# Sequence swaps in a minibinder against adenosylmethionine decarboxylase

The target is adenosylmethionine decarboxylase from Acidobacteriota.

Target sequence, possibly one domain of the protein: MVIREAPILYSVDLGECEALAALKPEDIIATFASALERAGATVVQTLSHAYPGAGLTSVLVLRESHAVLHTWPETGTVNIDIFSCSTRLKSLEAVNELSRFLGARQVSVQEIPRADGHSAGVPSQPRA

Starting binder sequence: NVAVRGLLSSAESIAEKAERVLRDGSLSREEKLRRLRSYLRFLRALARVARRTERELEPGSEEARQFRRAYREARRRIREVRALIREAAAQ

Predicted starting complex, target first:
């Protein structure tokens, strides 16, 4: 088993998504899933909810991690959380692809350490 | 259940981002409120996903209980972010 990097949450906010209001929820989900697979993930399952006027929320279950997508067509905003355990470069590639699909004019990415109980700098007892 | 972990992790992440927004001295009061209100809407959407998924499962099953827990956690974070909104409004 290969332990690569500590888990990183990529917290992404996309703004002024000019194409968003015209897109069907299923096309947004399929595009993000395809972008994640091109970036090296395997999408195992999708749990989604879309309300007219309330946008879409989708949890994309990956083999080793997950991603969450929220859209708000009425404001042209999209929030994406990607929990990455193996490579964060691939996560940003998927974000860039989805951003282009949505026509986003604003992109904000934050990286938040999410190591299992380790992120606060409190060492776990050795397991040795 | 990976989907439940995803819902829980996202709710936690949103709450952490909301705390950071409130403390960000470079943001105006109005920008803080705009971002916090967006986070509240995200949490409400997560709660809806959790509840709908729970309703589609066998009542009382372990999996249904896990989605019920995710729903309750999202609701708790909703209350927390509403409190942060009140705090930001008073700045």
């Amino acid at each position: 088993m290969v332990i690569r990097e500590a888990p990183i949450l990529y917290s992404v906010d996309l703004g002024e998504c000019e194409a968003l209001a015209a897109l069907k929820p299923e096309d947004i989900i399929a595009t993000f899933a395809s972008a994640l697979e091109r970036a090296g993930a395997t999408v195992v399952q999708t749990l989604s909810h879309a309300y007219p006027g309330a946008g879409l929320t989708s949890v994309l279950v990956l083999r080793e991690s997950h991603a969450v997508l929220h859209t708000w067509p009425e404001t042209g905003t999209v929030n994406i959380d990607i929990f990455s355990c193996s490579t964060r470069l691939k996560s940003l590639e998927a974000v860039n692809e989805l951003s282009r699909f949505l026509g986003a004019r604003q992109v904000s990415v934050q990286e938040i350490p999410r190591a299992d109980g380790h992120s606060a700098g409190v060492p776990s007892q050795p397991r040795a | 259940n990976v989907a439940v972990r995803g819902l829980l992790s996202s709710a936690e992440s949103i709450a952490e981002k909301a705390e950071r927004v409130l403390r960000d001295g470079s943001l105006s009061r109005e920008e803080k409120l705009r971002r916090l209100r967006s986070y509240l809407r995200f949490l409400r959407a997560l709660a809806r996903v959790a509840r709908r998924t729970e309703r589609e499962l066998e009542p009382g099953s372990e999996e249904a209980r896990q989605f019920r827990r995710a729903y309750r956690e999202a609701r708790r974070r909703i209350r927390e972010v509403r409190a942060l909104i009140r705090e930001a409004a008073a700045q």

All structures, and the effect of every swap, are computational predictions rather than measurements.

## 1. Leu8 to Tyr, Tyr39 to Leu and Phe42 to Gly

Swapping the binder's Leu8 to Tyr, Tyr39 to Leu and Phe42 to Gly is predicted to be harmful. In helix 2, Phe42 lies against the target's strand residues His70 and Trp72, which glycine hardly reaches. Leu39 meets Trp72, whereas the tyrosine only grazes target Asp13, and Tyr8 in helix 1 gains a contact with target Pro126. The binder shifts, and its Lys17 loses a hydrogen bond to target Ser11. Removing the side chain at position 42 may leave a gap, but no swap is tested alone. The starting design is kept.

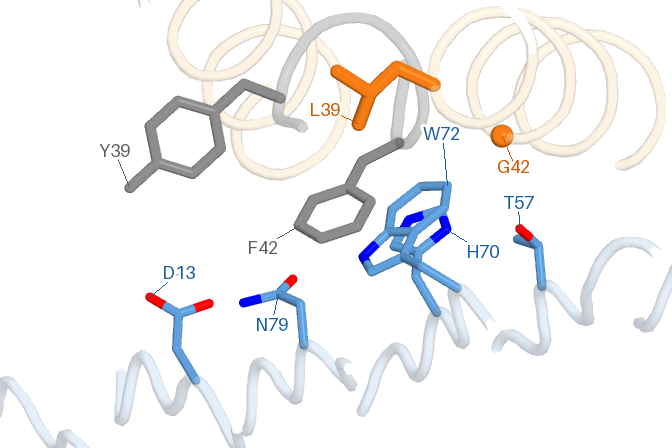
Phe42 to Gly and Tyr39 to Leu, with old side chains in gray, new ones in orange and target residues, including Asp13, His70 and Trp72, in blue. In every panel, a dashed line is a polar contact in that particular model; the text counts only contacts that most of the models share.

## 2. Tyr39 to Leu, Phe42 to Gly and Gln66 to Glu

This round combines Tyr39 to Leu and Phe42 to Gly with Gln66 to Glu, and is also predicted to be harmful. The variant cannot be placed reliably on the target, so its contacts are unknown. Binder Gln66, in helix 3, has no stable target contact to lose. Suspicion therefore falls on the two swaps shared with round 1, particularly the glycine, which removes a contacting ring and tends to destabilize helices.

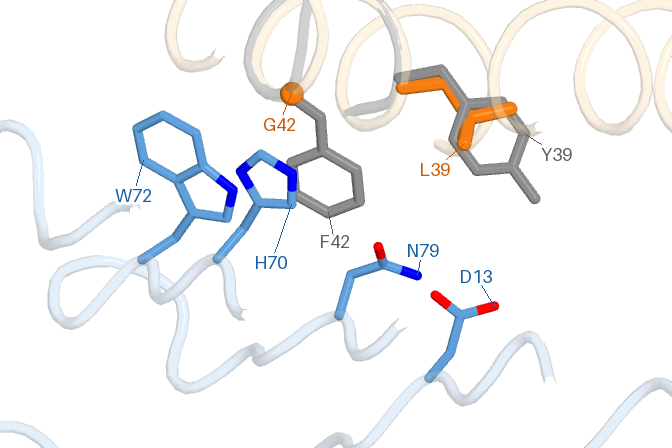
Phe42 to Gly and Tyr39 to Leu, overlaid on the earlier pose near target Asp13, His70, Trp72 and Asn79.

## 3. Gly6 to Arg, Ala45 to Val and Phe67 to Lys

Together, Gly6 to Arg, Ala45 to Val and Phe67 to Lys are predicted to be very harmful. In the starting design, Gly6 in helix 1 lightly contacts target His66, Ala45 in helix 2 rests on target Thr57, and Phe67 in helix 3 brushes target Leu47. No dependable arrangement emerges for the variant. Larger side chains at positions 6 and 45 may crowd the target's strands, and lysine brings charge near a hydrophobic residue, but these effects cannot be separated.

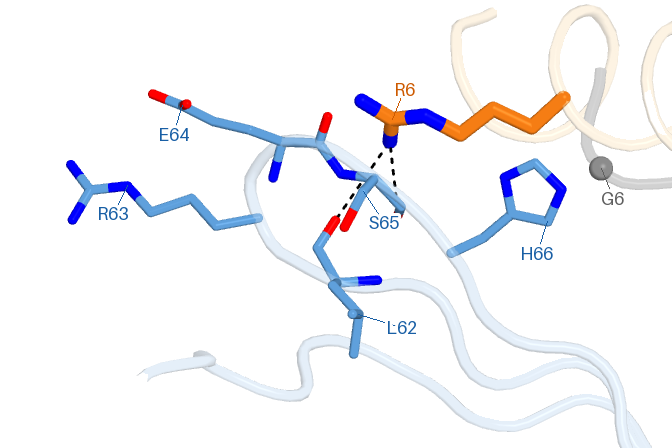
Gly6 to Arg, shown with the target segment from Leu62 to His66.

## 4. Ser10 to Gln

The single swap Ser10 to Gln is predicted to be harmful. Both residues sit against target Val68 from helix 1, so the contacts do not explain the difference. One possibility is that the longer polar side chain is hard to accommodate so close to the target's sheet. Serine stays.

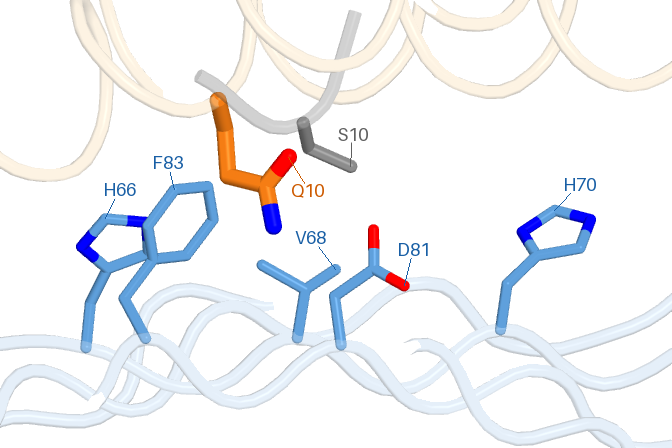
Ser10 to Gln among target His66, Val68, His70, Asp81 and Phe83.

## 5. Gly6 to Lys, Ser9 to Ile and Leu46 to Asn

A strongly harmful effect is predicted for Gly6 to Lys, Ser9 to Ile and Leu46 to Asn. Before the swaps, Gly6 is near target His66, Ser9 lies against target Phe83, and Leu46 in helix 2 skims target Thr57 and Val68. Afterward, the binder's placement is uncertain. As in round 3, a long, charged residue occupies position 6, although branching at position 9 or lost hydrophobicity at position 46 could matter as much.

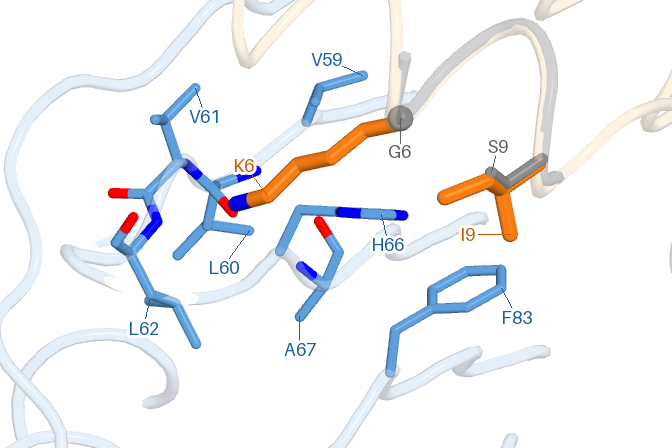
Gly6 to Lys and Ser9 to Ile, superimposed on the earlier pose, with target residues including Val59, Val61, His66 and Phe83.

## 6. Ser10 to Gly

Changing Ser10 to Gly is predicted to be harmful. It removes the side chain that meets target Val68, and the resulting complex is too uncertain to interpret. Since glutamine also fares worse than serine, this position seems to suit a small side chain better than either a long one or none. Glycine may also loosen helix 1.

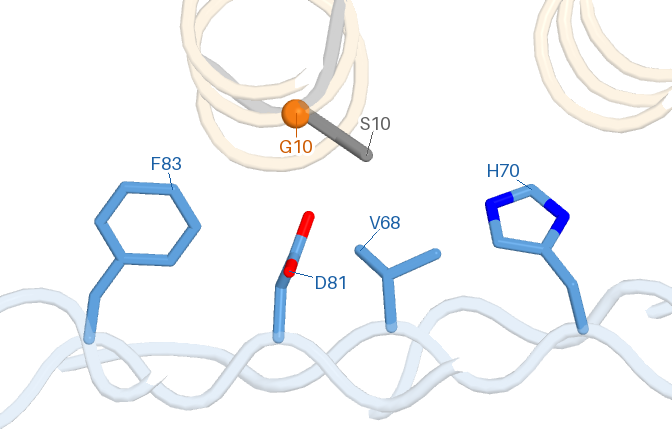
Ser10 to Gly, overlaid on the earlier pose beside target Val68, His70, Asp81 and Phe83.

## 7. Gly6 to Asn, Ser10 to Arg and Phe42 to Glu

The combination of Gly6 to Asn, Ser10 to Arg and Phe42 to Glu is predicted to be very harmful. The original residues face His66, Val68, His70 and Trp72 along one target strand, and the variant has no trustworthy docked position. Burying two new charges against this largely aromatic and aliphatic surface could be costly, though no individual swap can be blamed. The starting design remains the best design so far.

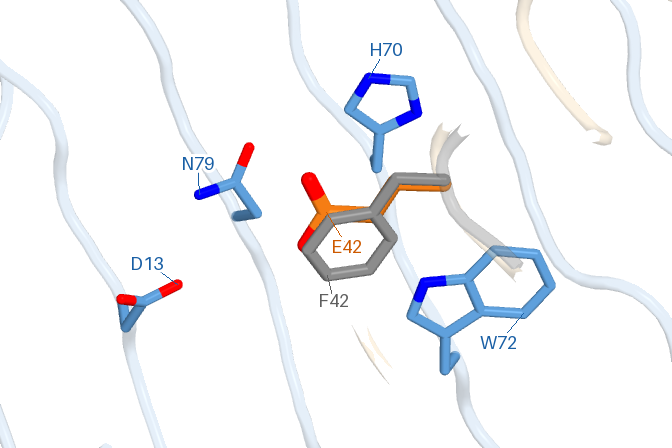
Phe42 to Glu, placed on the earlier pose near target Asp13, His70, Trp72 and Asn79.

## 8. Gly6 to Ala

On its own, Gly6 to Ala is predicted to be helpful. Glycine makes only glancing contact with target His66, while alanine settles against it. The added methyl group probably fills a small space, and alanine also favors a helix more than glycine does. The larger residues tried here earlier all came with other swaps, so those rounds could not show whether glycine itself was needed. This variant becomes the best design so far.

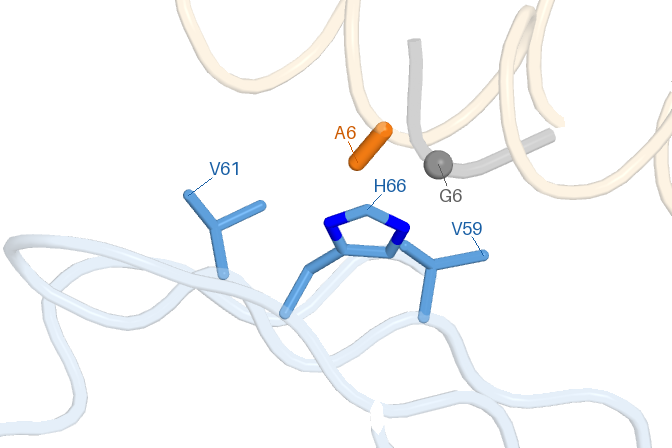
Gly6 to Ala beside target Val59, Val61 and His66.

## 9. Lys17 to Thr

Made in the Ala6 design, Lys17 to Thr is predicted to be very harmful. From helix 1, the lysine forms a hydrogen bond with target Ser11 and a salt bridge with target Asp81. Threonine is uncharged and probably too short to replace these interactions, and the variant cannot be positioned with confidence. The result suggests that Lys17 is an important polar anchor, and it is retained.

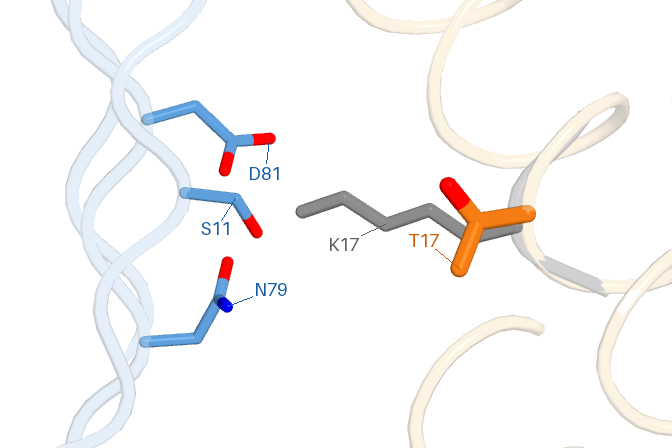
Lys17 to Thr, superimposed on the earlier pose with target Ser11, Asn79 and Asp81.

## 10. Val49 to His

The prediction for Val49 to His is strongly harmful. In helix 2, the valine nestles against target Leu47, Ser48 and His49, of which the new histidine keeps only Leu47. The binder moves, losing its Arg41 salt bridge to target Glu74 and its Phe42 contact with target Trp72. Binder Arg34 and Arg35 take up those respective partners, and binder Val2 moves from target Val61 to Arg63. The larger, more polar ring apparently fits poorly in the valine's place, and the new contacts do not compensate.

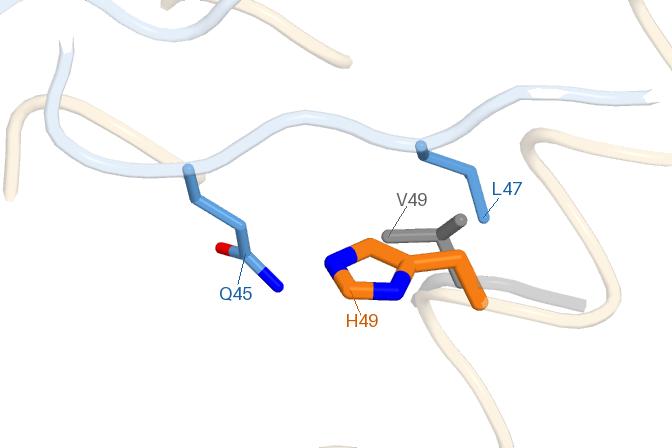
Val49 to His near target Gln45 and Leu47, with the old binder overlaid on the new pose.

## 11. Phe42 to Asn

The swap Phe42 to Asn is predicted to be very helpful. In the Ala6 design, the phenyl ring contacts target His70, Trp72 and Asn79. Asparagine stays against His70 and forms hydrogen bonds to the other two. Elsewhere, binder Leu46 gains contact with target His70 and binder Phe67 with target Leu47, while binder Val49 loses target Ser48.

Although this patch is rich in rings, it also offers polar groups that a phenyl ring cannot satisfy. A compact, neutral amide can pair with them and may let neighboring residues approach more closely. This reading fits the earlier combinations, since glycine has no side chain to offer and glutamate is longer and charged. The design with Ala6 and Asn42 is carried forward.

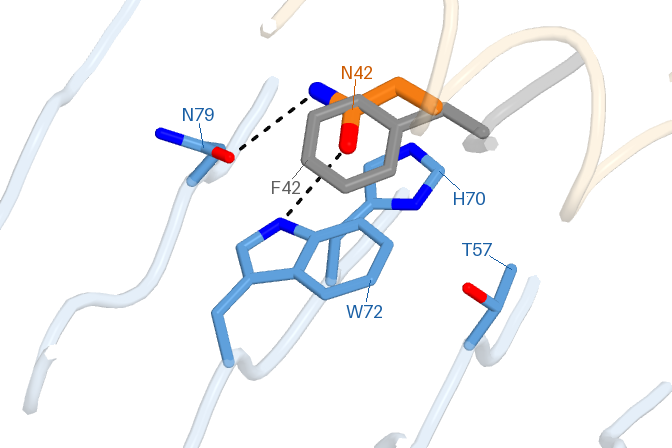
Phe42 to Asn among target Thr57, His70, Trp72 and Asn79.

## 12. Glu58 to Pro

Glu58 to Pro is predicted to be harmless, leaving the outcome essentially unchanged. The position lies in a binder loop, and neither residue makes lasting contact with the target. Loops often accept proline more readily than helices do, which may explain the tolerance. The swap is not kept.

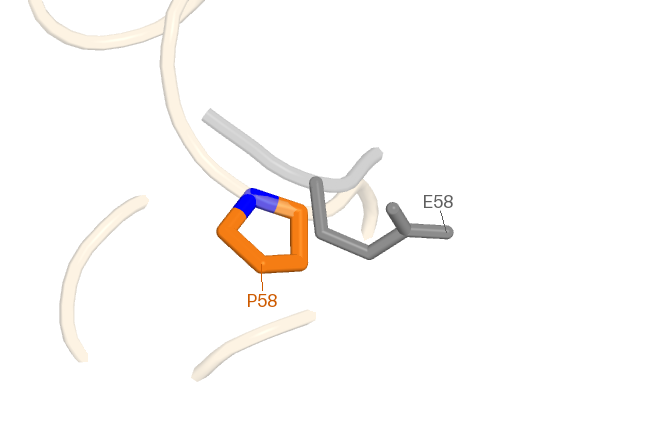
Glu58 to Pro, with no target residue near enough to draw.

## 13. Arg75 to Glu

The charge reversal Arg75 to Glu is predicted to be harmless, with no clear gain. Neither side chain engages the target from this site in helix 3, so its charge appears to matter little to the interface. The best design so far keeps Arg75.

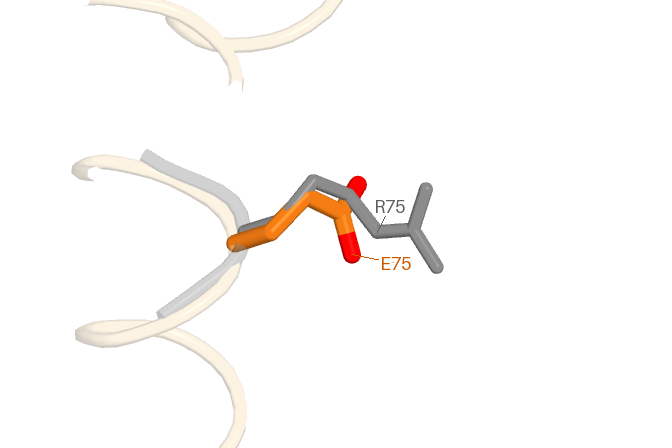
Arg75 to Glu, with no target residue within drawing range.

## 14. Ala6 to Ile, Arg20 to Val and Arg52 to Glu

Introducing Ala6 to Ile, Arg20 to Val and Arg52 to Glu is predicted to be very harmful. Ile6 reaches target Val59 and Val61 as well as His66. Further along helix 1, Val20 loses the arginine's contact with target Ile112, while Glu52 in helix 2 still meets target His49 but with the opposite charge. Crowding at position 6, lost reach at position 20 or the reversal at position 52 could each contribute. Extra hydrophobic contacts at one site evidently do not guarantee a better design.

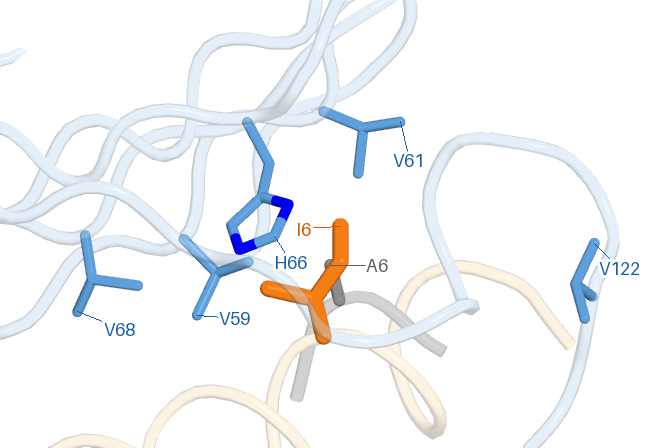
Ala6 to Ile with target Val59, Val61, His66, Val68 and Val122.

## 15. Ser38 to Phe

A harmful effect is predicted for Ser38 to Phe. The serine, one turn from Asn42 in helix 2, scarcely reaches target Asn79, whereas phenylalanine covers target Trp72, Thr77 and Asn79. However, Asn42 loses its hydrogen bonds to Trp72 and Asn79, and binder Ser13 loses contact with target Phe83. The ring seems to compete with Asn42 for the same patch, displacing interactions worth more than those it adds. Ser38 is retained.

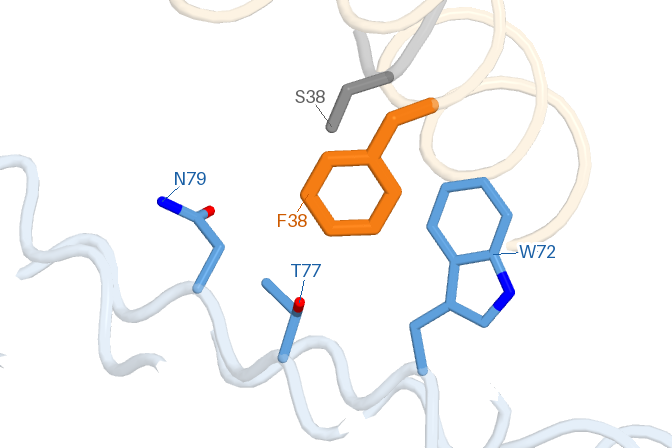
Ser38 to Phe beside target Trp72, Thr77 and Asn79.

## 16. Val2 to Ala, Ala3 to Lys and Ile14 to Leu

The helix 1 swaps Val2 to Ala, Ala3 to Lys and Ile14 to Leu are jointly predicted to be helpful. Ala2 retains only a faint contact with target Val61, where valine sits firmly. Lys3 keeps the contact with target Leu47 and extends to Gln45, and Leu14, like isoleucine, only grazes target Asp81. Binder Thr53 also comes to rest on Leu47. Fuller coverage around Gln45 and Leu47 is a plausible reason for the gain, but no swap is isolated. All three are carried forward.

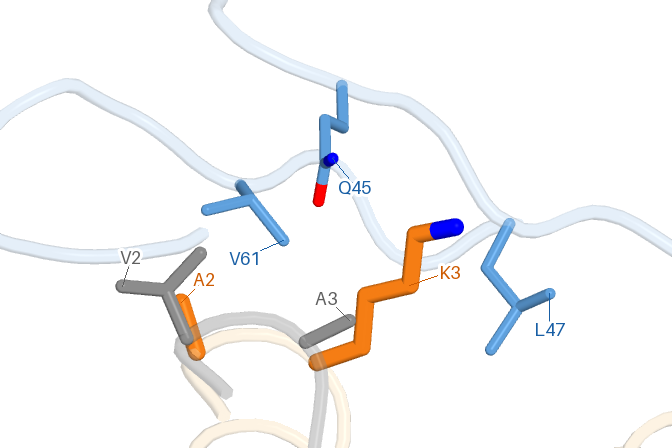
Ala3 to Lys and Val2 to Ala near target Gln45, Leu47 and Val61.

## The final design and what the target favors

The best design overall is that of round 16, which carries Val2 to Ala, Ala3 to Lys, Gly6 to Ala, Ile14 to Leu and Phe42 to Asn. It is predicted to be far better than the start, and its interface is modelled with confidence.

Final binder sequence: NAKVRALLSSAESLAEKAERVLRDGSLSREEKLRRLRSYLRNLRALARVARRTERELEPGSEEARQFRRAYREARRRIREVRALIREAAAQ

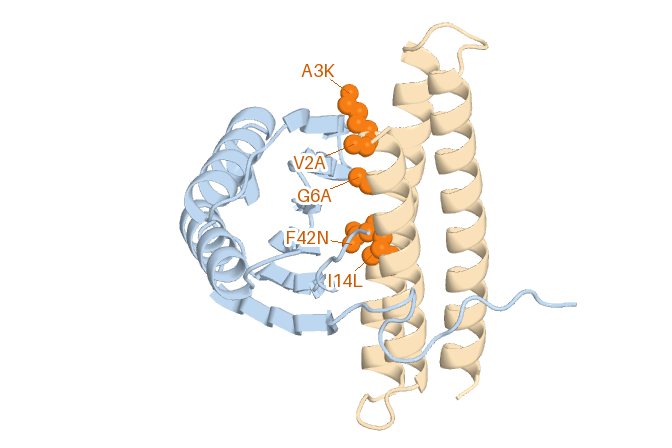
The whole final complex, with the target in pale blue, the binder in pale orange and side chains that differ from the start as orange spheres.

The predictions favor two helices lying close against the target's strands. On helix 1, they favor small side chains near target His66: alanine at position 6, and serine at position 10, which hydrogen bonds to His66 in the final model. Position 17 appears to need the reach and charge of lysine for target Ser11 and Asp81. The long side chains of Lys3 and Arg20 extend the interface to target Gln45 and Ile112, respectively, although neither is tested alone.

On helix 2, the clearest preference is for asparagine at position 42, hydrogen bonded to target Trp72 and Asn79, with a small neighbor at position 38. A compact hydrophobic residue suits position 49, facing target Leu47, His49 and Thr57, with binder Ala45, Leu46 and Thr53 making contacts around it.

The predictions argue against threonine in place of Lys17, rings at positions 38 and 49, and lengthening or removing the side chain at position 10. Residues larger than alanine at position 6, and glycine or glutamate at position 42, also look unfavorable, though only on the evidence of combined swaps.